# Nanobody replacements against a 4Fe-4S dicluster domain-containing protein

The target is a 4Fe-4S dicluster domain-containing protein. Its binding site spans a helix and the neighbouring strands and loops, where charged side chains surround a few hydrophobic ones.

Target sequence: MTITNKKISLRFPRHLVDRPVVYHLIKDYNLELNILKATISSEEGHMVLELRGERADFDKGIEYLTKTGLIIDTLCREVTRNEARCTDCGACVTICPAQAFSVDSISRDITFDEEKCVVCGMCILSCPSRSMELHF

Starting nanobody: DVQLVESGGGLVQPGGSLRLSCAASGFTVGERLMGWFRQAPGKEREFIGSIFWSDGSPFYAVSEKGRFTISRDNSKNTLYLQMNSLRPEDTAVYYCAATKGYYVNEFAYWGQGTLVTVSS

Predicted structure:
Amino acid sequence: MTITNKKISLRFPRHLVDRPVVYHLIKDYNLELNILKATISSEEGHMVLELRGERADFDKGIEYLTKTGLIIDTLCREVTRNEARCTDCGACVTICPAQAFSVDSISRDITFDEEKCVVCGMCILSCPSRSMELHF
Amino acid sequence: DVQLVESGGGLVQPGGSLRLSCAASGFTVGERLMGWFRQAPGKEREFIGSIFWSDGSPFYAVSEKGRFTISRDNSKNTLYLQMNSLRPEDTAVYYCAATKGYYVNEFAYWGQGTLVTVSS
Repeated sequence: MTITNKKISLRFPRHLVDRPVVYHLIKDYNLELNILKATISSEEGHMVLELRGERADFDKGIEYLTKTGLIIDTLCREVTRNEARCTDCGACVTICPAQAFSVDSISRDITFDEEKCVVCGMCILSCPSRSMELHF
Repeated sequence: DVQLVESGGGLVQPGGSLRLSCAASGFTVGERLMGWFRQAPGKEREFIGSIFWSDGSPFYAVSEKGRFTISRDNSKNTLYLQMNSLRPEDTAVYYCAATKGYYVNEFAYWGQGTLVTVSS
């Protein structure tokens, strides 16, 4: 059995802010969860959830959220690079398991592709100038 | 690099069938939510349906009436759209789409599109 533990970002359109998705994720899909961030109003909702469960249950839970109409974003938008602090040392290029960093062959600048990021945190730990940050 | 290349469009008579293909590179088709869209001239882009990463179950737009079937072939890294009983109103540019990653459901990558024309 493979236990999956992942953080996801959910956005609730206005007509779905009263949907009991947390109840259903626990009850119907057998997922443990923690709420890491929640901002909910009558107009919209945003949550960051940490979900834990078997891979098959996790996949079906995500399908449920998608079919319900909730928007699931990558948490990579919460990982930022402070370019003013960056020394262009290249440690992040080497350490990143998703190869989200590259070096421009002309300018020698380091670029960050948020689309590749898997939010592992290795670049935050490895950056000598502490240019990489995680915000919730 | 994520890249999506559609093929299989063309001219077909009403009542005919076409199978569109979307060759994916830069990711494995079973790892992301993928879908099909179309855009008729002068109209907004319309969602047709998607296929989930789990067991590959399809999900179709409410307006879809069962003439279209979405499938994938993981060994060829290719997504398909089978279109049957085509009508002139199905004339559109058809787009393949994929999300940024596993467990994301907003589409971020798009192919160039393939034109389907249904006329006698």

The target's helical face runs from Arg55 to Lys67, beside Lys6 and the stretch from Leu70 to Leu75. The nanobody meets it with CDR2 (including positions 52 to 59) and CDR3 (including 100 to 106), numbered sequentially rather than by an antibody scheme. All structures here are computer models, and all binding effects are predicted from them rather than measured.

Each variant is made from the running best, initially the starting nanobody, and only improvements carry forward.

## F52T

Binder Phe52 in CDR2 lies against Glu63, Thr66 and Lys67 of the target helix. The F52T variant is predicted to bind less strongly. No reliable pose emerges, but threonine is plausibly too short to cover the same surface.

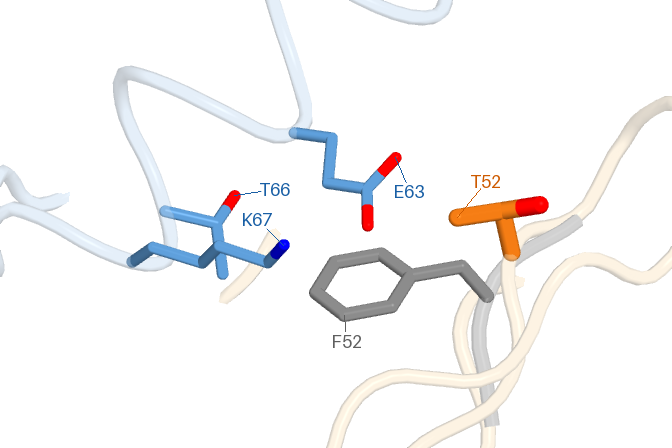
F52T beside target Glu63, Thr66 and Lys67, with the old side chain gray, the new one orange and target residues blue. Only one of the repeated predictions is pictured each time, with dashes for its possible hydrogen bonds; only those that persist from model to model count as bonds in the text.

## K100W and Y103F

In CDR3, binder Lys100 sits near the like-charged target Arg77. Binder Tyr103 contacts target Lys6, Phe58, Asp59 and Ile62, and hydrogen-bonds to Arg55 and Asp59. With these replacements, the modelled interaction is severely undermined. The complex cannot be placed confidently, and either tryptophan's bulk or the missing tyrosine hydroxyl could be responsible.

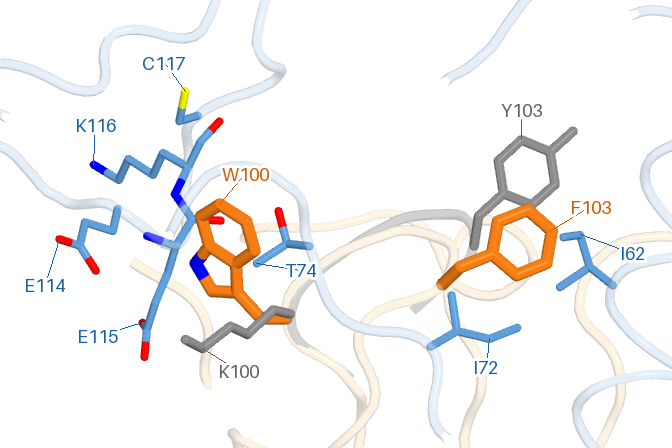
K100W and Y103F laid onto the earlier pose, with target Ile62, Ile72, Thr74 and Glu114 to Cys117.

## G101R and Y102E

Binder Gly101 has no steady target contact, while its CDR3 neighbour Tyr102 leans on and hydrogen-bonds to target Arg55. If both replacements are introduced, the predicted verdict is improved binding, making this the running best.

Arg101 reaches target Thr74 and Glu115 and hydrogen-bonds to the backbones of Glu115 and Cys117. Glu102 forms a salt bridge with target Arg55. Added reach and complementary charge may both help, though this variant cannot separate them.

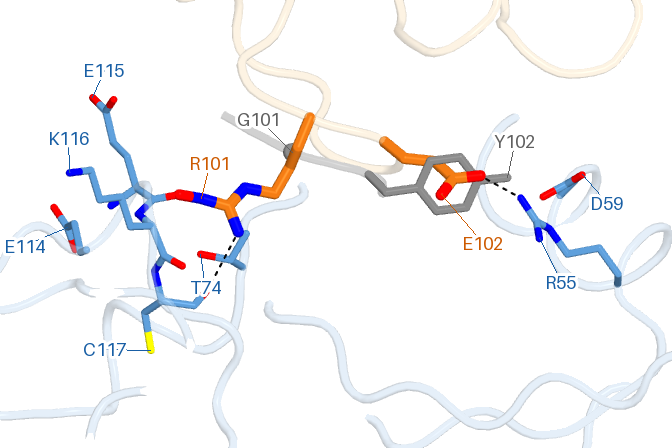
G101R and Y102E with target Arg55, Asp59, Thr74 and Glu114 to Cys117.

## N105F

Binder Asn105 nestles against target Thr66, Ile71 and Ile72, hydrogen-bonding to Thr66 and the backbones of Leu70 and Ile72. Predicted target engagement with N105F is greatly reduced relative to the running best. There is no trustworthy pose, but a phenyl ring cannot supply an amide's hydrogen bonds, which likely matters here.

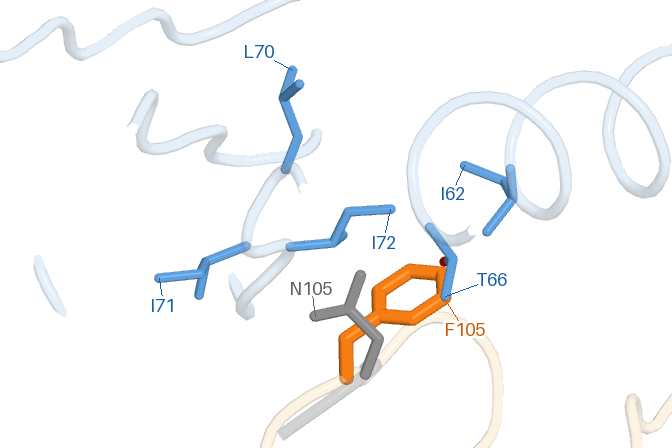
N105F laid onto the earlier pose, among target Ile62, Thr66 and Leu70 to Ile72.

## R101N

Binder Arg101 extends past target Thr74 to the backbones of Glu115 and Cys117. The R101N variant is expected to bind less strongly.

Asn101 only grazes target Thr74. Binder Val104 gains packing on target Ile72 and Thr74, but binder Tyr103 loses its hydrogen bond to target Arg55. Arginine's length or charge therefore seems useful in itself.

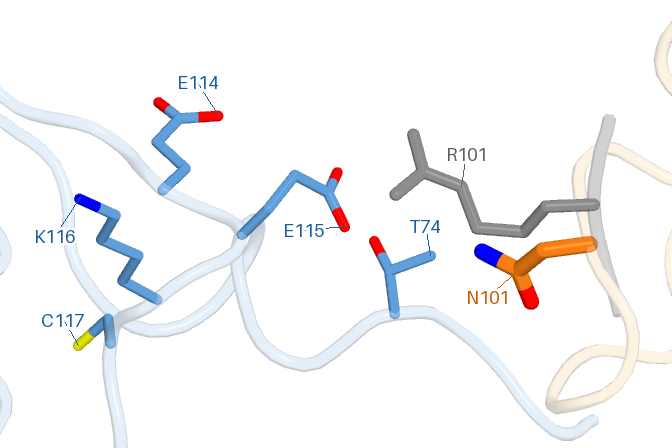
R101N with target Thr74 and Glu114 to Cys117.

## N105A

Binder Asn105 links the target helix at Thr66 to the backbone at Leu70 and Ile72. Due to N105A, the computed interaction is badly undermined, and no dependable pose results. Since both a small and a large nonpolar residue fare poorly, losing the amide is a better explanation than crowding alone.

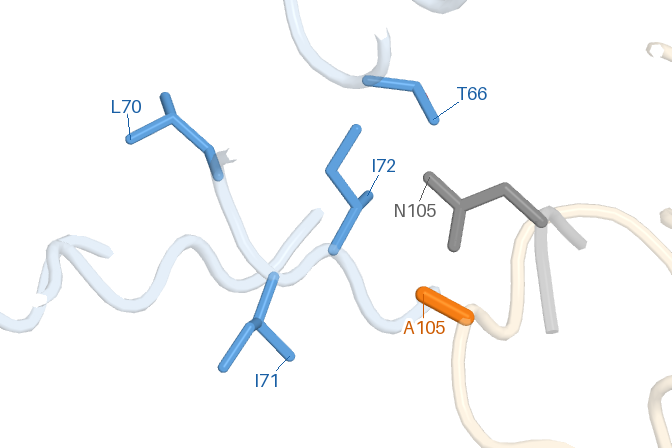
N105A with target Thr66, Leu70, Ile71 and Ile72.

## F52M

The ring of binder Phe52 spans target Glu63, Thr66 and Lys67. If methionine takes its place, the prediction is impaired binding. Met52 keeps only the contact with target Glu63, suggesting that a flexible hydrophobic chain covers this helix less well than a flat ring.

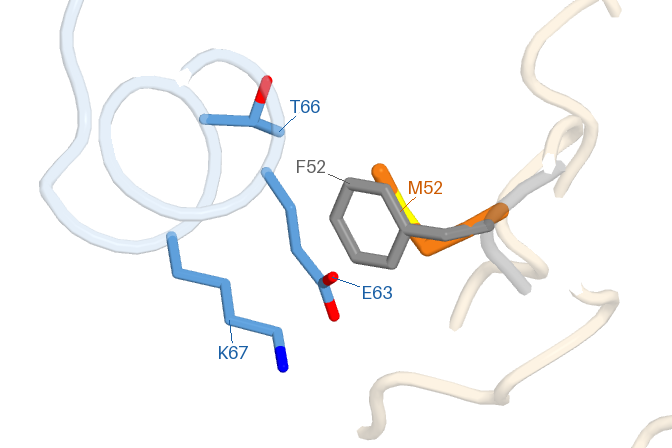
F52M with target Glu63, Thr66 and Lys67.

## S54G

Binder Ser54 in CDR2 touches target Asp59 and hydrogen-bonds to Glu63. The computed effect of S54G is improved engagement, so it joins the running best.

Gly54 hardly touches target Asp59, but binder Trp53 now packs against that residue, and binder Arg101 gains a hydrogen bond to target Thr74. Removing the side chain may let the loop settle more favorably, outweighing the lost hydrogen bond.

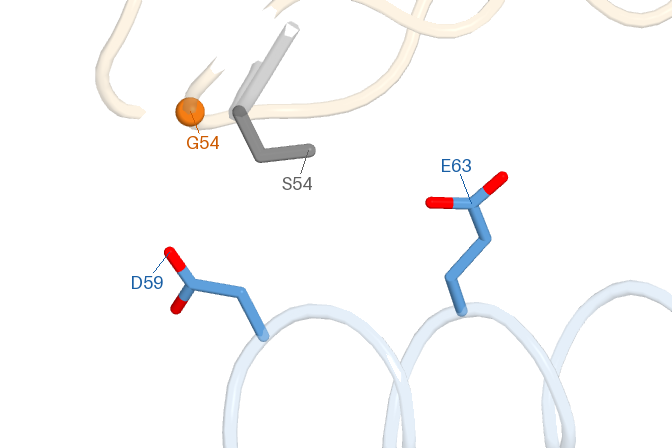
S54G with target Asp59 and Glu63.

## F52N

Binder Phe52 still rests on target Glu63, Thr66 and Lys67. The F52N variant is predicted to bind far less strongly.

Asn52 merely brushes target Glu63. Binder Trp53, Asp55 and Ser57 also lose interactions with target Asp59, Lys60 and Glu63, respectively, although binder Lys100 gains a salt bridge to target Asp73. The ring apparently helps seat the whole of CDR2.

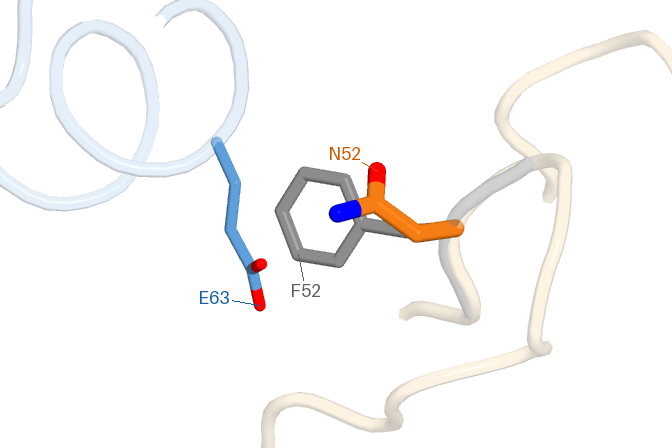
F52N near target Glu63, with the old binder laid onto the new pose.

## E106R

Binder Glu106 in CDR3 forms a salt bridge with target Arg11 and contacts Ile71. With E106R, the modelled interaction is weakened. Arg106 retains the Ile71 contact but puts positive charge beside target Arg11. That repulsion probably outweighs a new salt bridge from binder Lys100 to target Glu78.

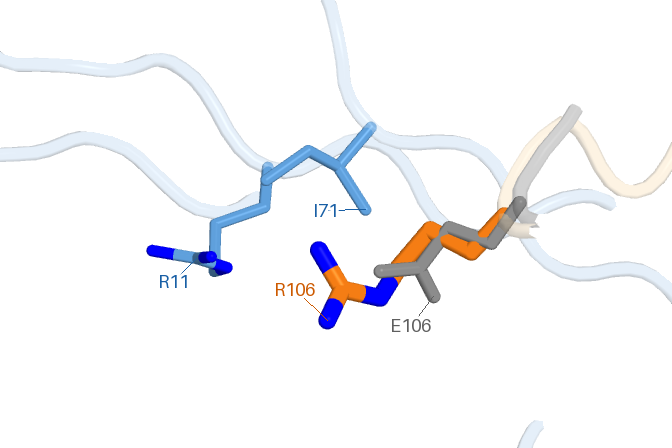
E106R with target Arg11 and Ile71.

## W53V

Binder Trp53 covers target Asp59 and Ile62 and hydrogen-bonds to the Asp59 backbone. If W53V is introduced, the expected result is severely impaired binding. Val53 makes only a glancing contact with target Arg55. Valine has neither the indole's broad surface nor its hydrogen-bond donor, and both losses may count.

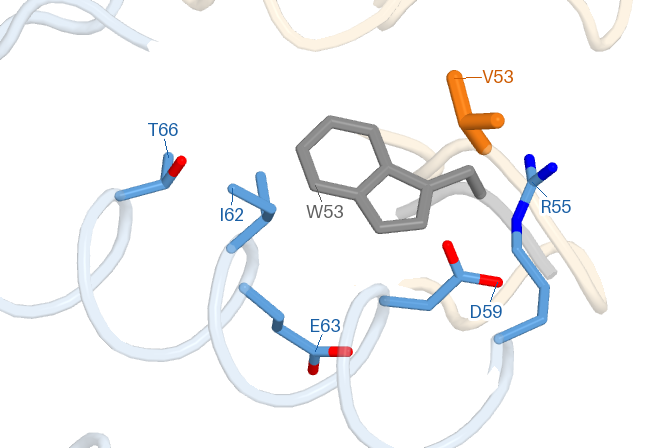
W53V with target Arg55, Asp59, Ile62, Glu63 and Thr66.

## D55W and F59D

In CDR2, binder Asp55 pairs with target Lys60, and binder Phe59 lies against target Lys67. Together the replacements reduce predicted engagement relative to the running best.

Trp55 finds no steady partner, and Asp59 scarcely reaches target Lys67 despite its opposite charge. The lost salt bridge, the lost ring packing or both could explain this.

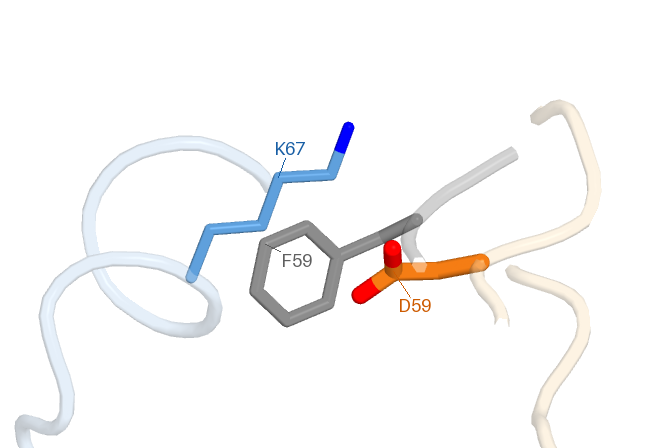
The F59D replacement beside target Lys67.

## R101N and Y103H

Binder Arg101 now forms a salt bridge with target Asp73, hydrogen-bonds to Thr74 and touches Leu75. Binder Tyr103 sits between target Lys6 and the helix, bonding to Arg55 and Asp59. This variant is expected to bind much less strongly.

Its pose is unresolved. R101N was already unfavorable in an earlier background, and the smaller histidine may add to the damage, but its share is unknown.

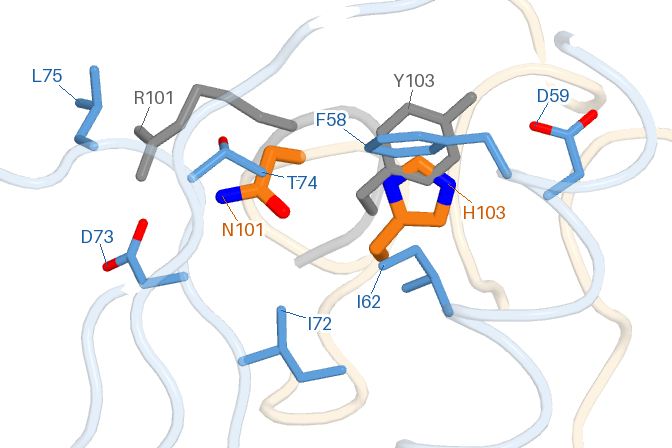
R101N and Y103H laid onto the earlier pose, with target Phe58, Asp59, Ile62 and Ile72 to Leu75.

## D55G

Binder Asp55 makes a salt bridge to target Lys60. Due to D55G, the predicted interaction is sharply undermined.

Gly55 has no lasting target contact, which points to the value of the charge pair. However, the D55W and F59D variant also loses that pair and suffers less, so the contacts do not explain the size of this drop.

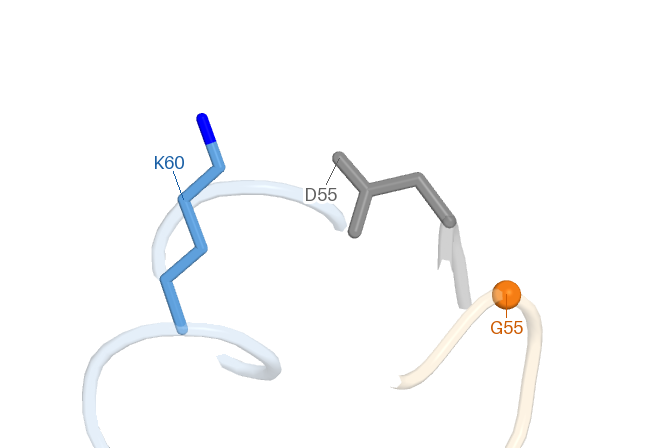
D55G beside target Lys60.

## G54K and F59W

Binder Gly54 just skims target Asp59, while binder Phe59 rests on target Lys67. If both are replaced, the computed verdict is much poorer binding. No convincing pose is available. Both new side chains are larger and might crowd CDR2 against the helix, but neither is tested alone.

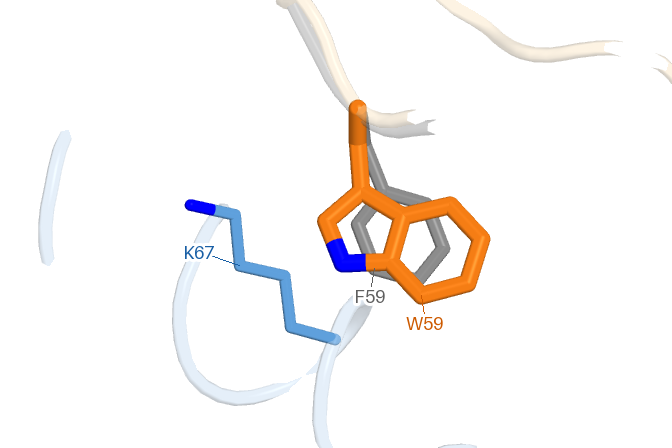
F59W laid onto the earlier pose, beside target Lys67.

## E106D

Binder Glu106 reaches both target Arg11 and Ile71. Modelled engagement with E106D falls far below that of the running best.

Asp106 loses both contacts and only grazes target Ile72, while binder Arg101 loses its salt bridge to target Asp73. Since the longer arginine keeps the Ile71 contact and costs less, reach may matter more than charge here.

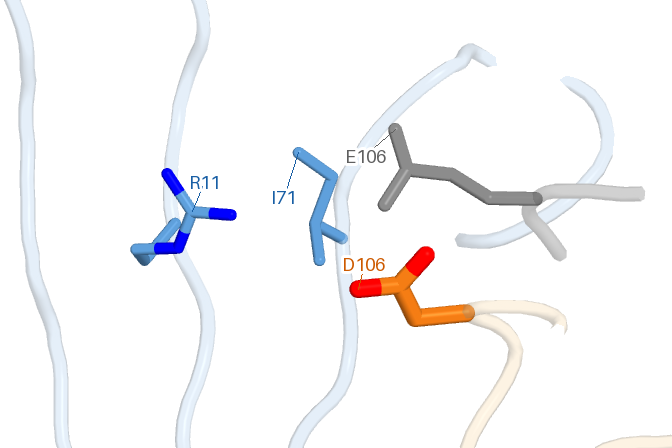
E106D with target Arg11 and Ile71.

## F52R and Y103K

Binder Phe52 covers target Glu63, Thr66 and Lys67, and binder Tyr103 fits among target Lys6, Arg55, Phe58, Asp59 and Ile62. The double variant is predicted to bind far more weakly. Its placement is uncertain. Losing both rings probably removes important packing, although the cost cannot be divided between them.

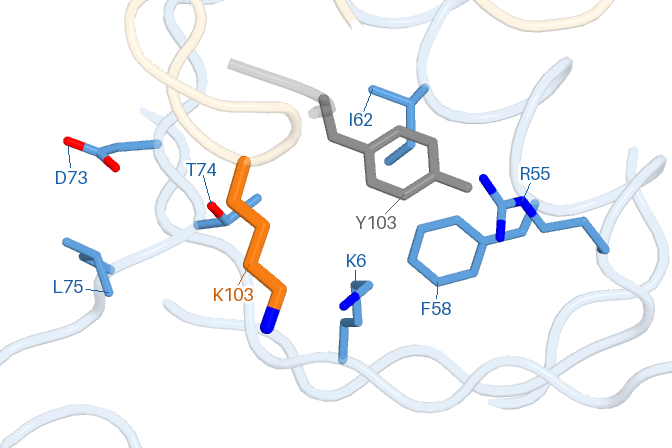
Y103K laid onto the earlier pose, with target Lys6, Arg55, Phe58, Ile62 and Asp73 to Leu75.

## V104T

Binder Val104 in CDR3 presses against Asp73 on the target strand. With V104T, the computed interaction is reinforced, and the replacement is kept.

Thr104 preserves that packing and adds hydrogen bonds to target Asp73 and the Thr74 backbone. A valine-like shape with a hydroxyl probably suits this polar spot. Binder Glu102 gains a salt bridge to target Lys6 and a backbone hydrogen bond to Thr74, which binder Tyr103 now also touches. In exchange, binder Arg101 loses its hydrogen bond to target Thr74, and binder Glu106 its salt bridge to target Arg11.

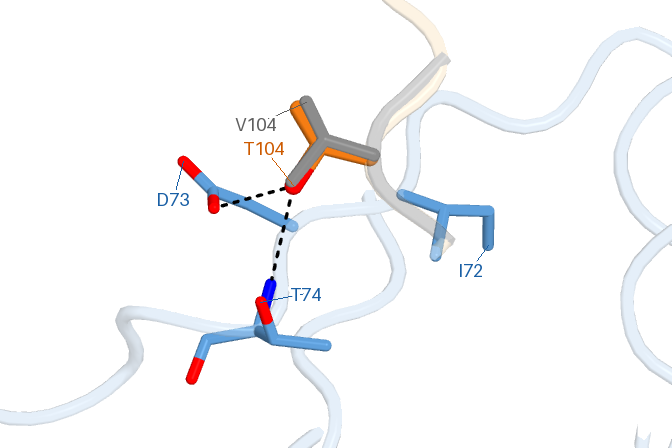
V104T with target Ile72, Asp73 and Thr74.

## The combined design: S54G, G101R, Y102E and V104T

The overall best design carries these four replacements. It is predicted to bind far better than the start, with a confidently modelled interface.

Final sequence: DVQLVESGGGLVQPGGSLRLSCAASGFTVGERLMGWFRQAPGKEREFIGSIFWGDGSPFYAVSEKGRFTISRDNSKNTLYLQMNSLRPEDTAVYYCAATKREYTNEFAYWGQGTLVTVSS

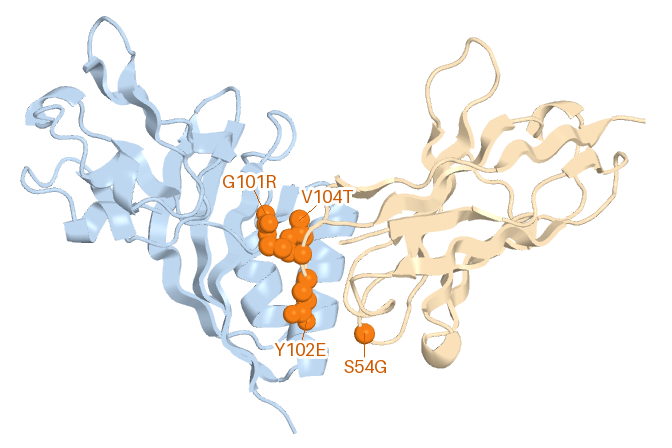
The whole final complex, with the target pale blue, the binder pale orange and side chains that differ from the start as orange spheres.

## What this target wants from a binder

Along the target helix, the predictions favor broad aromatic side chains at binder positions 52 and 53, glycine at 54, and aspartate at 55 facing target Lys60. Binder Phe59 and Tyr103 also look worth keeping, although they are only ever changed alongside other residues.

In CDR3, the models favor well-placed polar groups. Binder Asn105 and Thr104 hydrogen-bond to the target backbone, Arg101 pairs with target Asp73, and Glu102, never tested alone, pairs with target Lys6 and Arg55. Binder position 106 appears to need glutamate's reach to target Ile71, even once the Arg11 salt bridge is gone.

The predictions argue against stripping the CDR2 rings, removing the binder's Asp55 charge or Asn105 amide, shortening its side chains at 101 or 106, and reversing the charge at 106.